Substitutions in a nanobody against a bacterial anti-sigma factor antagonist

The target, a bacterial anti-sigma factor antagonist: MQQITTGDFQVIDNCLMIRLPEEIDHHGAGIICENADKYLLREDVGNVVFDFENTRFMDSSGIGLIMGRYRKISCFGGRVYAIHVDRQIQKIFRLSGLNKIVEVLES

The starting nanobody, numbered sequentially along its chain: EVQLVESGGGQVETGGSLRLSCQASGSVPKIIVDAWFRQRPGKEREFVATIWIPLSSITYGSSVKGRFTISRDNAKSTVYLQMNSLKPEDTAVYYCYAKMPRRRSWGQGTQVTVSS

Co-folded model of the target and the binder:
């Protein structure tokens, strides 16, 4: 039985860093959203960085997680970034339109 | 600077209702998020409700969902918390919170006491 992870959260230099789990499904995405939104209320958080180092797959729930954080942080003029994006995740970004709102950073 | 002033707290019996208000004053603030937090005796301050004003997006803490309602009067820069079906566990100091692009502000708090 695989344990459900809540993601790892860290605030570094006004960025909320979210290390995503191996698979992002409906249940996991909901937990990550709830935890992330608490950090978005902090004064020292102005941007979001999604870290895909451990991520092999995400479904529409993962796309919604990213889109929702983009809409919220954009209210403050902030941006959403992604790091450790491999070829498979990059394809998902293109097919879903996330490439238009997420800036992929080189390792 | 934006100042937040809460009102409407007090003592009520279990099952009762109270309506909290939080009015923002100062220069017309560009508040992005209004929120309510509370601190129960011996506990850390916890999230109660938020409204993301540009998105009209509302979120509640699990312990108050279905019983509390957040709303806002934009013309008066006032946010409300309607608290129904109150329980002794809701006894706390309730804080108004506002976040703007570069800063945040807290109210001083208003006591809510729910008696058995």
């Amino acid at each position: 039985m695989q344990q459900i992870t809540t993601g790892d959260f860290q605030v570094i230099d006004n960025c909320l860093m979210i290390r995503l789990p191996e698979e992002i499904d409906h249940h996991g995405a909901g937990i990550i959203c709830e935890n992330a939104d608490k950090y978005l209320l902090r004064e020292d958080v102005g941007n979001v960085v999604f870290d895909f180092e451990n991520t092999r797959f995400m479904d529409s729930s993962g796309i919604g997680l990213i889109m929702g954080r983009y809409r919220k942080i954009s209210c403050f003029g902030g941006r959403v970034y992604a790091i450790h994006v491999d070829r498979q995740i990059q394809k998902i970004f293109r097919l879903s339109g996330l490439n238009k709102i997420v800036e992929v950073l080189e390792s | 600077e934006v100042q937040l002033v809460e009102s409407g707290g007090g003592q009520v019996e279990t099952g009762g209702s109270l309506r909290l208000s939080c009015q923002a004053s100062g220069s017309v603030p560009k508040i992005i998020v209004d929120a309510w937090f509370r601190q129960r005796p011996g506990k850390e301050r916890e999230f109660v409700a938020t409204i993301w004003i540009p998105l009209s997006s509302i979120t509640y803490g699990s312990s108050v969902k279905g019983r509390f309602t957040i709303s806002r009067d934009n013309a008066k820069s006032t946010v409300y918390l309607q608290m129904n079906s109150l329980k002794p566990e809701d006894t706390a100091v309730y804080y108004c919170y506002a976040k703007m692009p570069r800063r945040r502000s807290w109210g001083q708090g208003t006591q809510v006491t729910v008696s058995s």

All structures and effects described here come from prediction, and none from a binding experiment.

The first variant combines T59R in CDR2 with M100F in CDR3, and the calculation disfavors it. T59 only grazes target K72, whereas the longer arginine reaches target E34 and forms a salt bridge with D37. It also brings its positive charge close to that of K72, which may offset the gain. Position 100 stays at the fringe of target F76, and binder W52 loses contact with target C75. The starting design remains the parent.

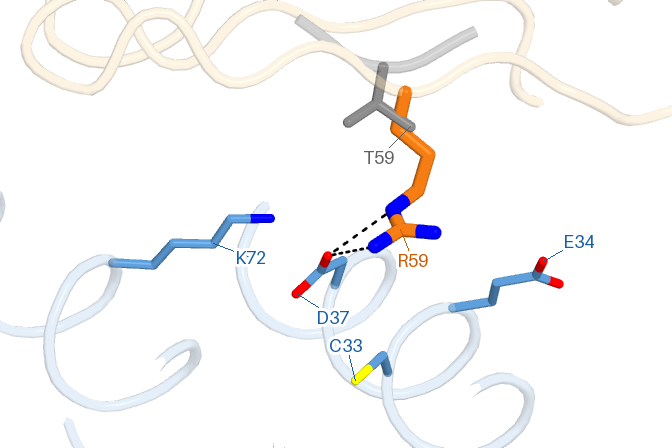
T59R near target E34, D37 and K72, with the old side chain in gray, the new one in orange and target residues in blue. Only one of the repeated predictions is pictured each time, with dashes for its possible hydrogen bonds; a bond that most other predictions lack is treated as absent in the text.

I32Y, in CDR1, gives a far poorer predicted binder. The isoleucine rests against target C75 and F76, and with tyrosine the model cannot place the nanobody reliably. A large aromatic ring may not fit this hydrophobic spot.

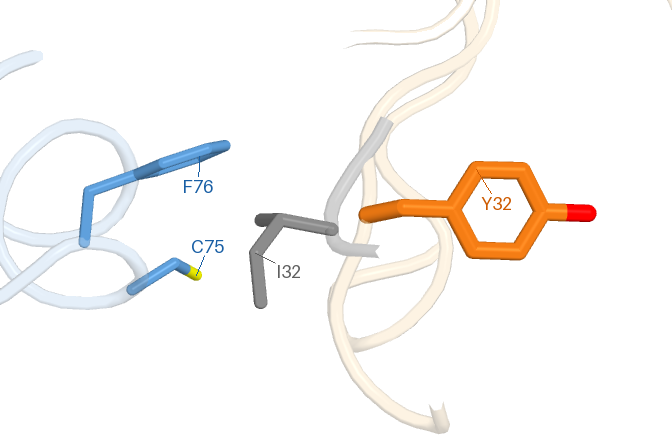
I32Y beside target C75 and F76.

K99R, in CDR3, is favored by the calculation. The lysine hydrogen-bonds to the target backbone at L40, R42 and V45 and lies against L41 and F76. Arginine keeps all of this and adds contact with target R42 and E43. Its broad, positive guanidinium group probably suits the backbone carbonyls where this helix turns into a loop. Although binder V33, W52 and Y97 give up some packing, the variant becomes the parent.

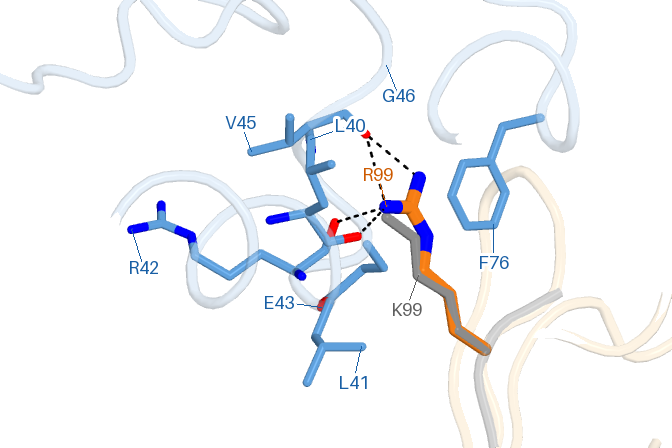
K99R with target L40, L41, R42, E43, V45 and F76.

L55S in CDR2 together with R99H is expected to hurt badly. No dependable complex is predicted. The leucine lay along target R71, K72 and C75, a surface that a small polar serine could hardly cover, and histidine lacks the reach of arginine. Either loss could be responsible.

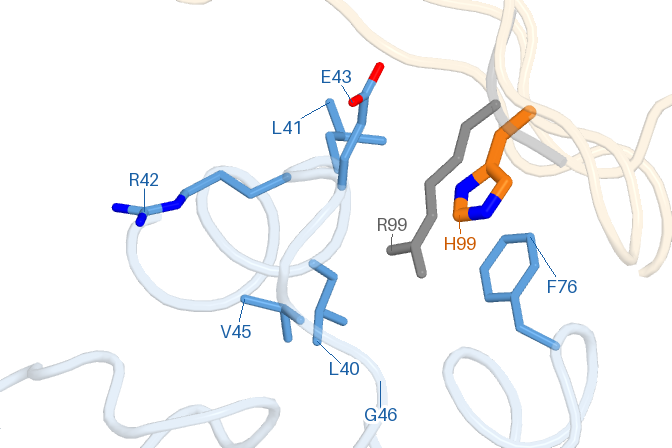
R99H with target L40, L41, R42, E43, V45 and F76.

The next variant carries I32P and, in CDR3, R102L, and it is strongly disfavored by the calculation. Proline still touches target C75 and F76, and position 102 stays marginal to target E43. Binder W52 and L55 both lose target C75, while binder A35 gains target L41 and F47 gains K38 and L41. Proline may distort CDR1, or the charge of R102 may matter near E43, but the contacts do not settle the cause.

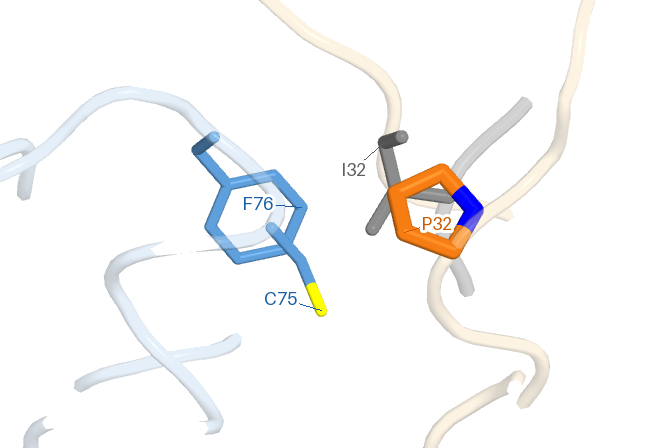
I32P beside target C75 and F76.

Pairing V33M in CDR1 with M100F makes a much poorer predicted binder. V33 sits against target L41 and M100 skims target F76; after the change, the model finds no trustworthy arrangement. Both side chains grow, so crowding is plausible. M100F has now appeared in two disfavored variants, though never alone.

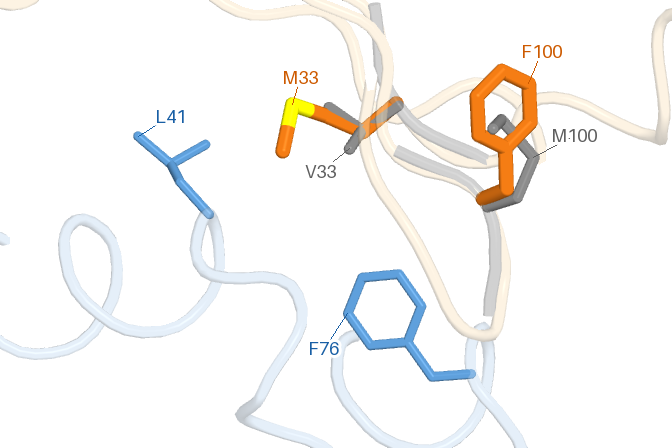
V33M and M100F with target L41 and F76.

I32V leaves the prediction essentially unchanged. Valine meets target C75 and F76 just as isoleucine does, suggesting that a compact, branched hydrophobic side chain is enough here. The parent keeps I32.

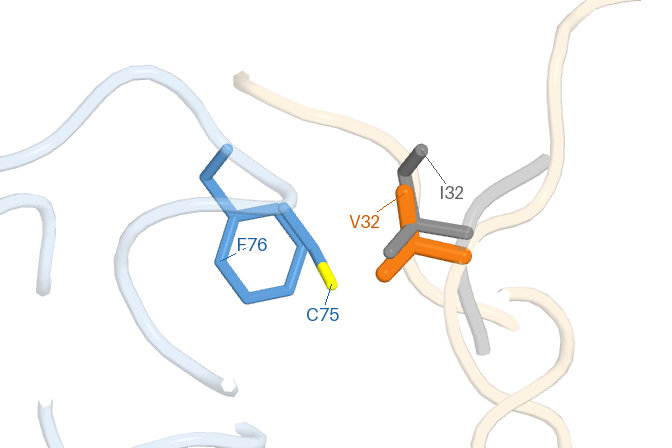
I32V beside target C75 and F76.

L55F with Y97L, in CDR3, is expected to hurt. Phenylalanine covers the same target residues as leucine, R71, K72 and C75. L97 touches target L41 but has no hydroxyl, and the tyrosine's hydrogen bond to that residue's backbone disappears, a plausible cost. Binder W52 also loses target C75 and R99 loses E43, while binder A35 and F47 move into contact around target L41.

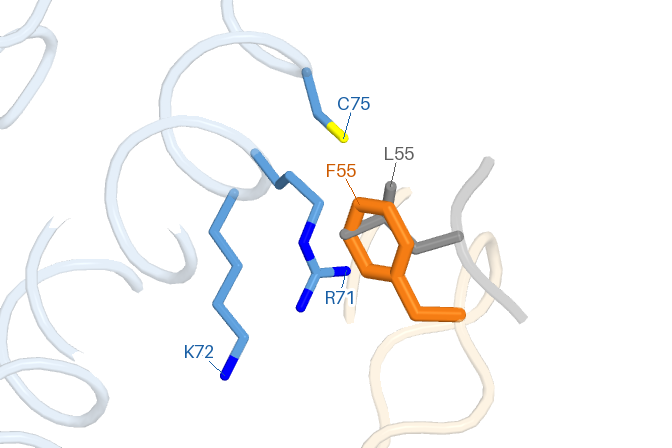
L55F with target R71, K72 and C75.

S57D in CDR2 with P101R in CDR3 yields a better predicted binder. S57 hardly reaches target K72, whereas aspartate lies against it and forms a salt bridge. P101 is peripheral to target E43 and F76, whereas arginine rests on F76 and hydrogen-bonds to its backbone. Each substitution turns a marginal position into a complementary contact, although their separate contributions are unknown. Both enter the parent.

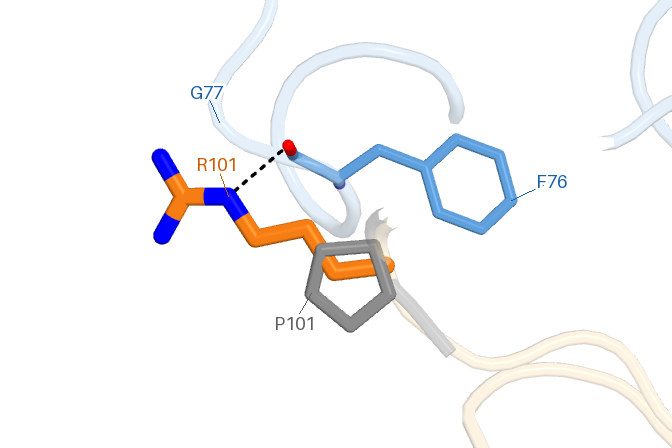
P101R with target F76 and G77.

The calculation strongly disfavors R99D. Aspartate touches only target F76, and the position loses its backbone hydrogen bonds to L40, R42 and V45. A short, negative side chain cannot donate to carbonyl oxygens and probably repels them. Binder R102 picks up a bond to the target V45 backbone, evidently without making up the loss, and binder T50 and R101 lose some packing.

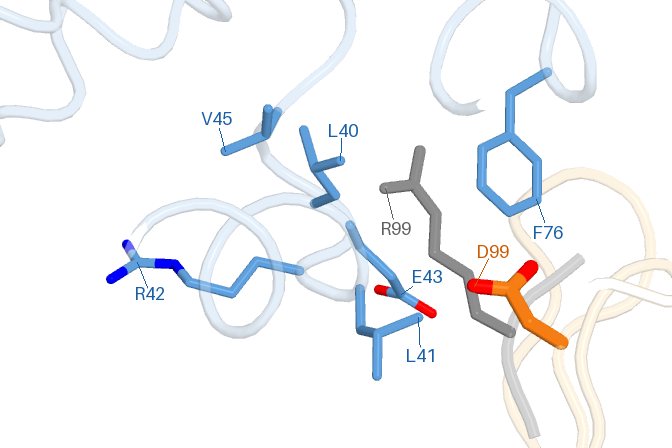
R99D with target L40, L41, R42, E43, V45 and F76.

Y97W combined with R101K is expected to hurt greatly. Tryptophan still touches target L41 and lysine still touches target F76, but neither keeps its predecessor's backbone hydrogen bond. Binder V33, F37 and R99 also lose contact with L41, perhaps displaced by the larger ring. Keeping aromatic character and positive charge appears insufficient when the donor groups change position.

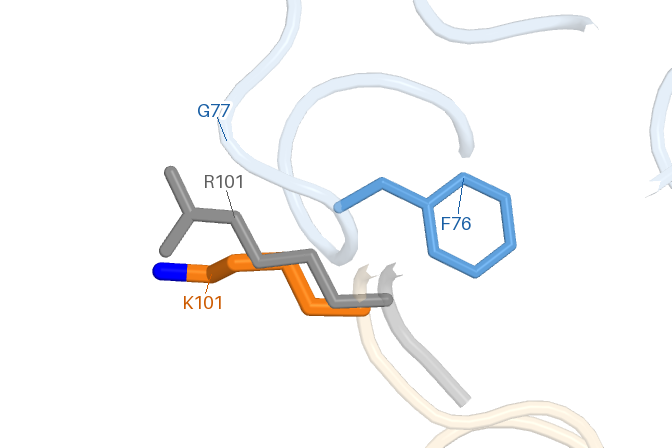
R101K with target F76 and G77.

K30S in CDR1 with P54A in CDR2 is favored by the calculation. Position 30 has no lasting contact with the target before or after, and alanine gives up the proline's contact with target C75. Binder framework residue F47 now meets target K38 and L41, but it also did so in disfavored variants, so the contacts do not explain the gain. A more relaxed CDR2 loop is one possibility. This variant becomes the parent.

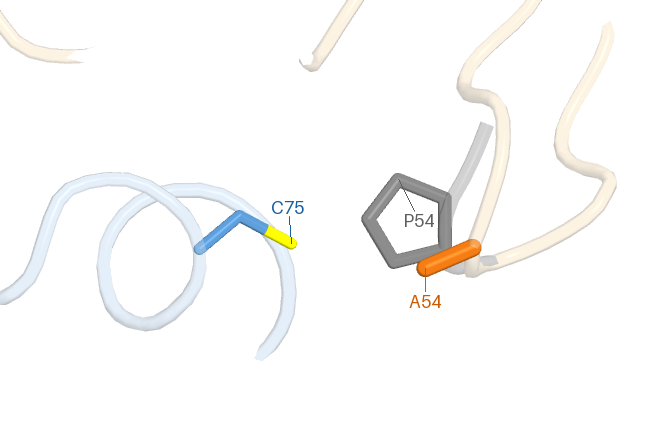
P54A beside target C75.

With R99E the nanobody is a far poorer predicted binder. The model no longer settles on a position for it. Glutamate is longer than aspartate but likewise cannot donate the hydrogen bonds that arginine makes to the target backbone, so length alone seems no remedy for the reversed charge.

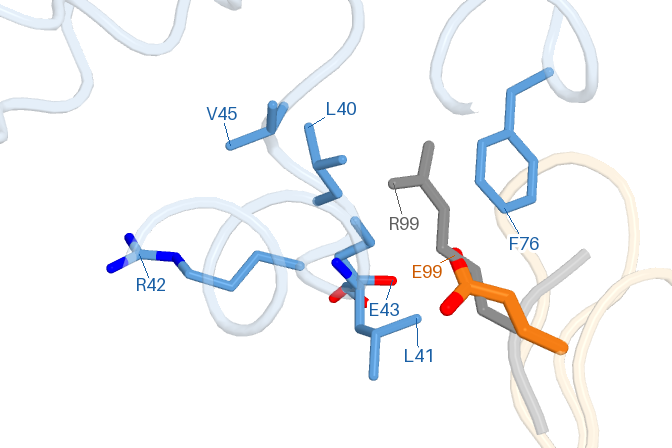
R99E with target L40, L41, R42, E43, V45 and F76.

I32N together with R99H is heavily disfavored by the calculation. Asparagine stays on target C75 and hydrogen-bonds to its backbone, but loses F76, which binder V33 now touches. Histidine retains only target F76 and makes none of the arginine's backbone bonds. That loss fits the other results at position 99, although a polar residue at 32 may add to the damage.

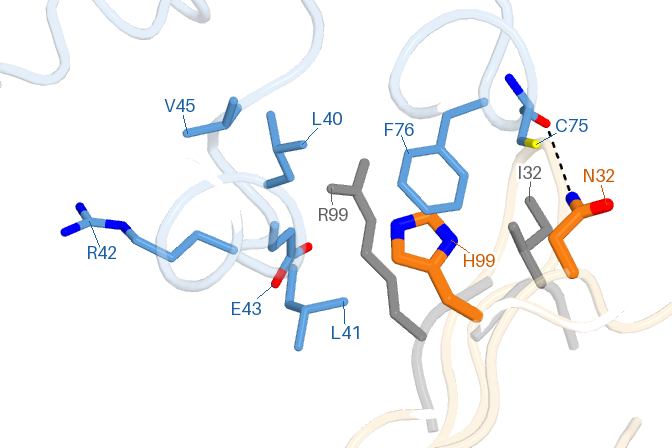
R99H and I32N with target L40, L41, R42, E43, V45, C75 and F76.

A35V in CDR1 with T50G in CDR2 is expected to hurt severely. Valine comes into full contact with target L41, while glycine nearly abandons it. Binder F37 loses L41 too, Y97 loses its hydrogen bond, and W52 shifts from target F76 toward D37 and L41. Moving bulk from one position to another seems to unsettle the whole pocket around this leucine.

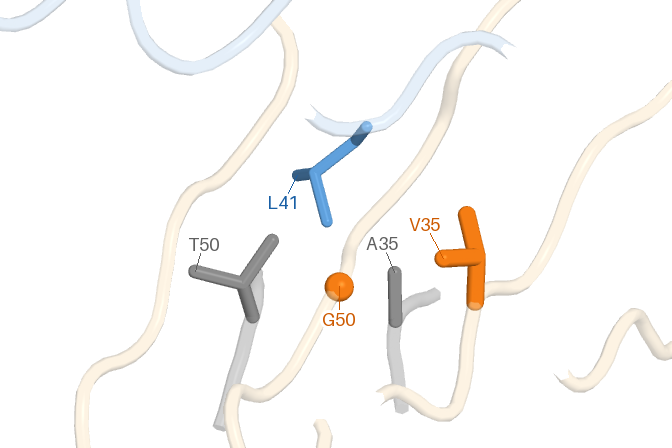
A35V and T50G around target L41.

Y97F with R104P, both in CDR3, gives a poorer predicted binder. Phenylalanine keeps contact with target L41 but cannot hydrogen-bond to its backbone. Proline still touches target E43 but cannot form the arginine's salt bridge, and binder R99 loses its packing against target R42 and E43. Either missing polar interaction could account for the result, and the parent is retained.

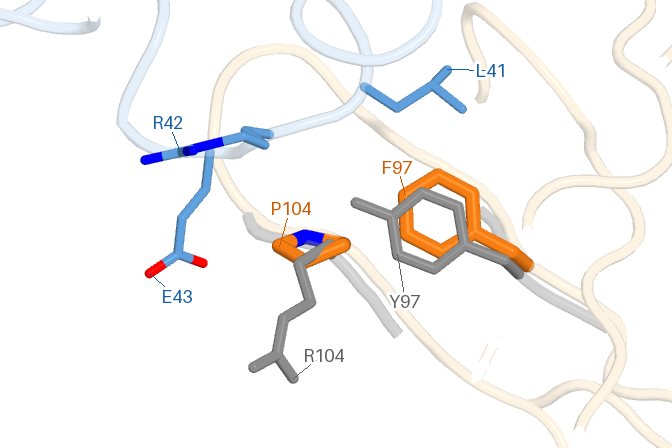
Y97F and R104P with target L41, R42 and E43.

The best design overall carries K30S, P54A, S57D, K99R and P101R. It is a far better predicted binder than the starting nanobody, and its interface is modelled with confidence.

Its sequence is: EVQLVESGGGQVETGGSLRLSCQASGSVPSIIVDAWFRQRPGKEREFVATIWIALSDITYGSSVKGRFTISRDNAKSTVYLQMNSLKPEDTAVYYCYARMRRRRSWGQGTQVTVSS

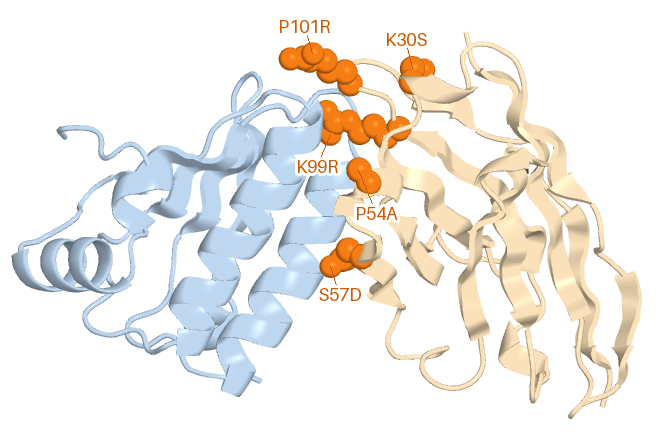
The final complex, with the target in pale blue, the binder in pale orange and the side chains that differ from the start as orange spheres.

The predictions favor a binder that covers the target's hydrophobic L41, C75 and F76 with closely fitting side chains. Binder V33, F37, F47, T50 and Y97 surround L41. A compact branched residue at 32, isoleucine or valine, meets C75 and F76, while W52 and L55 cover the helix around K72 and C75.

Around this patch, the predictions favor hydrogen-bond donors that reach the target backbone. The clearest case is arginine at binder position 99, which bonds to L40, R42 and V45 and is preferred to lysine. Y97 bonds to target L41 and R101 to target F76, and salt bridges join binder D57 to target K72 and binder R104 to target E43. The support for these is less direct, because each was changed only alongside another position.

The computed results argue most clearly against an acidic residue at 99 and tyrosine at 32. Paired substitutions also suggest avoiding histidine at 99, loss of the Y97 hydroxyl, and reshaping of the pocket around target L41. A new contact is not enough to earn a better prediction, since several variants gain one while losing others and are disfavored.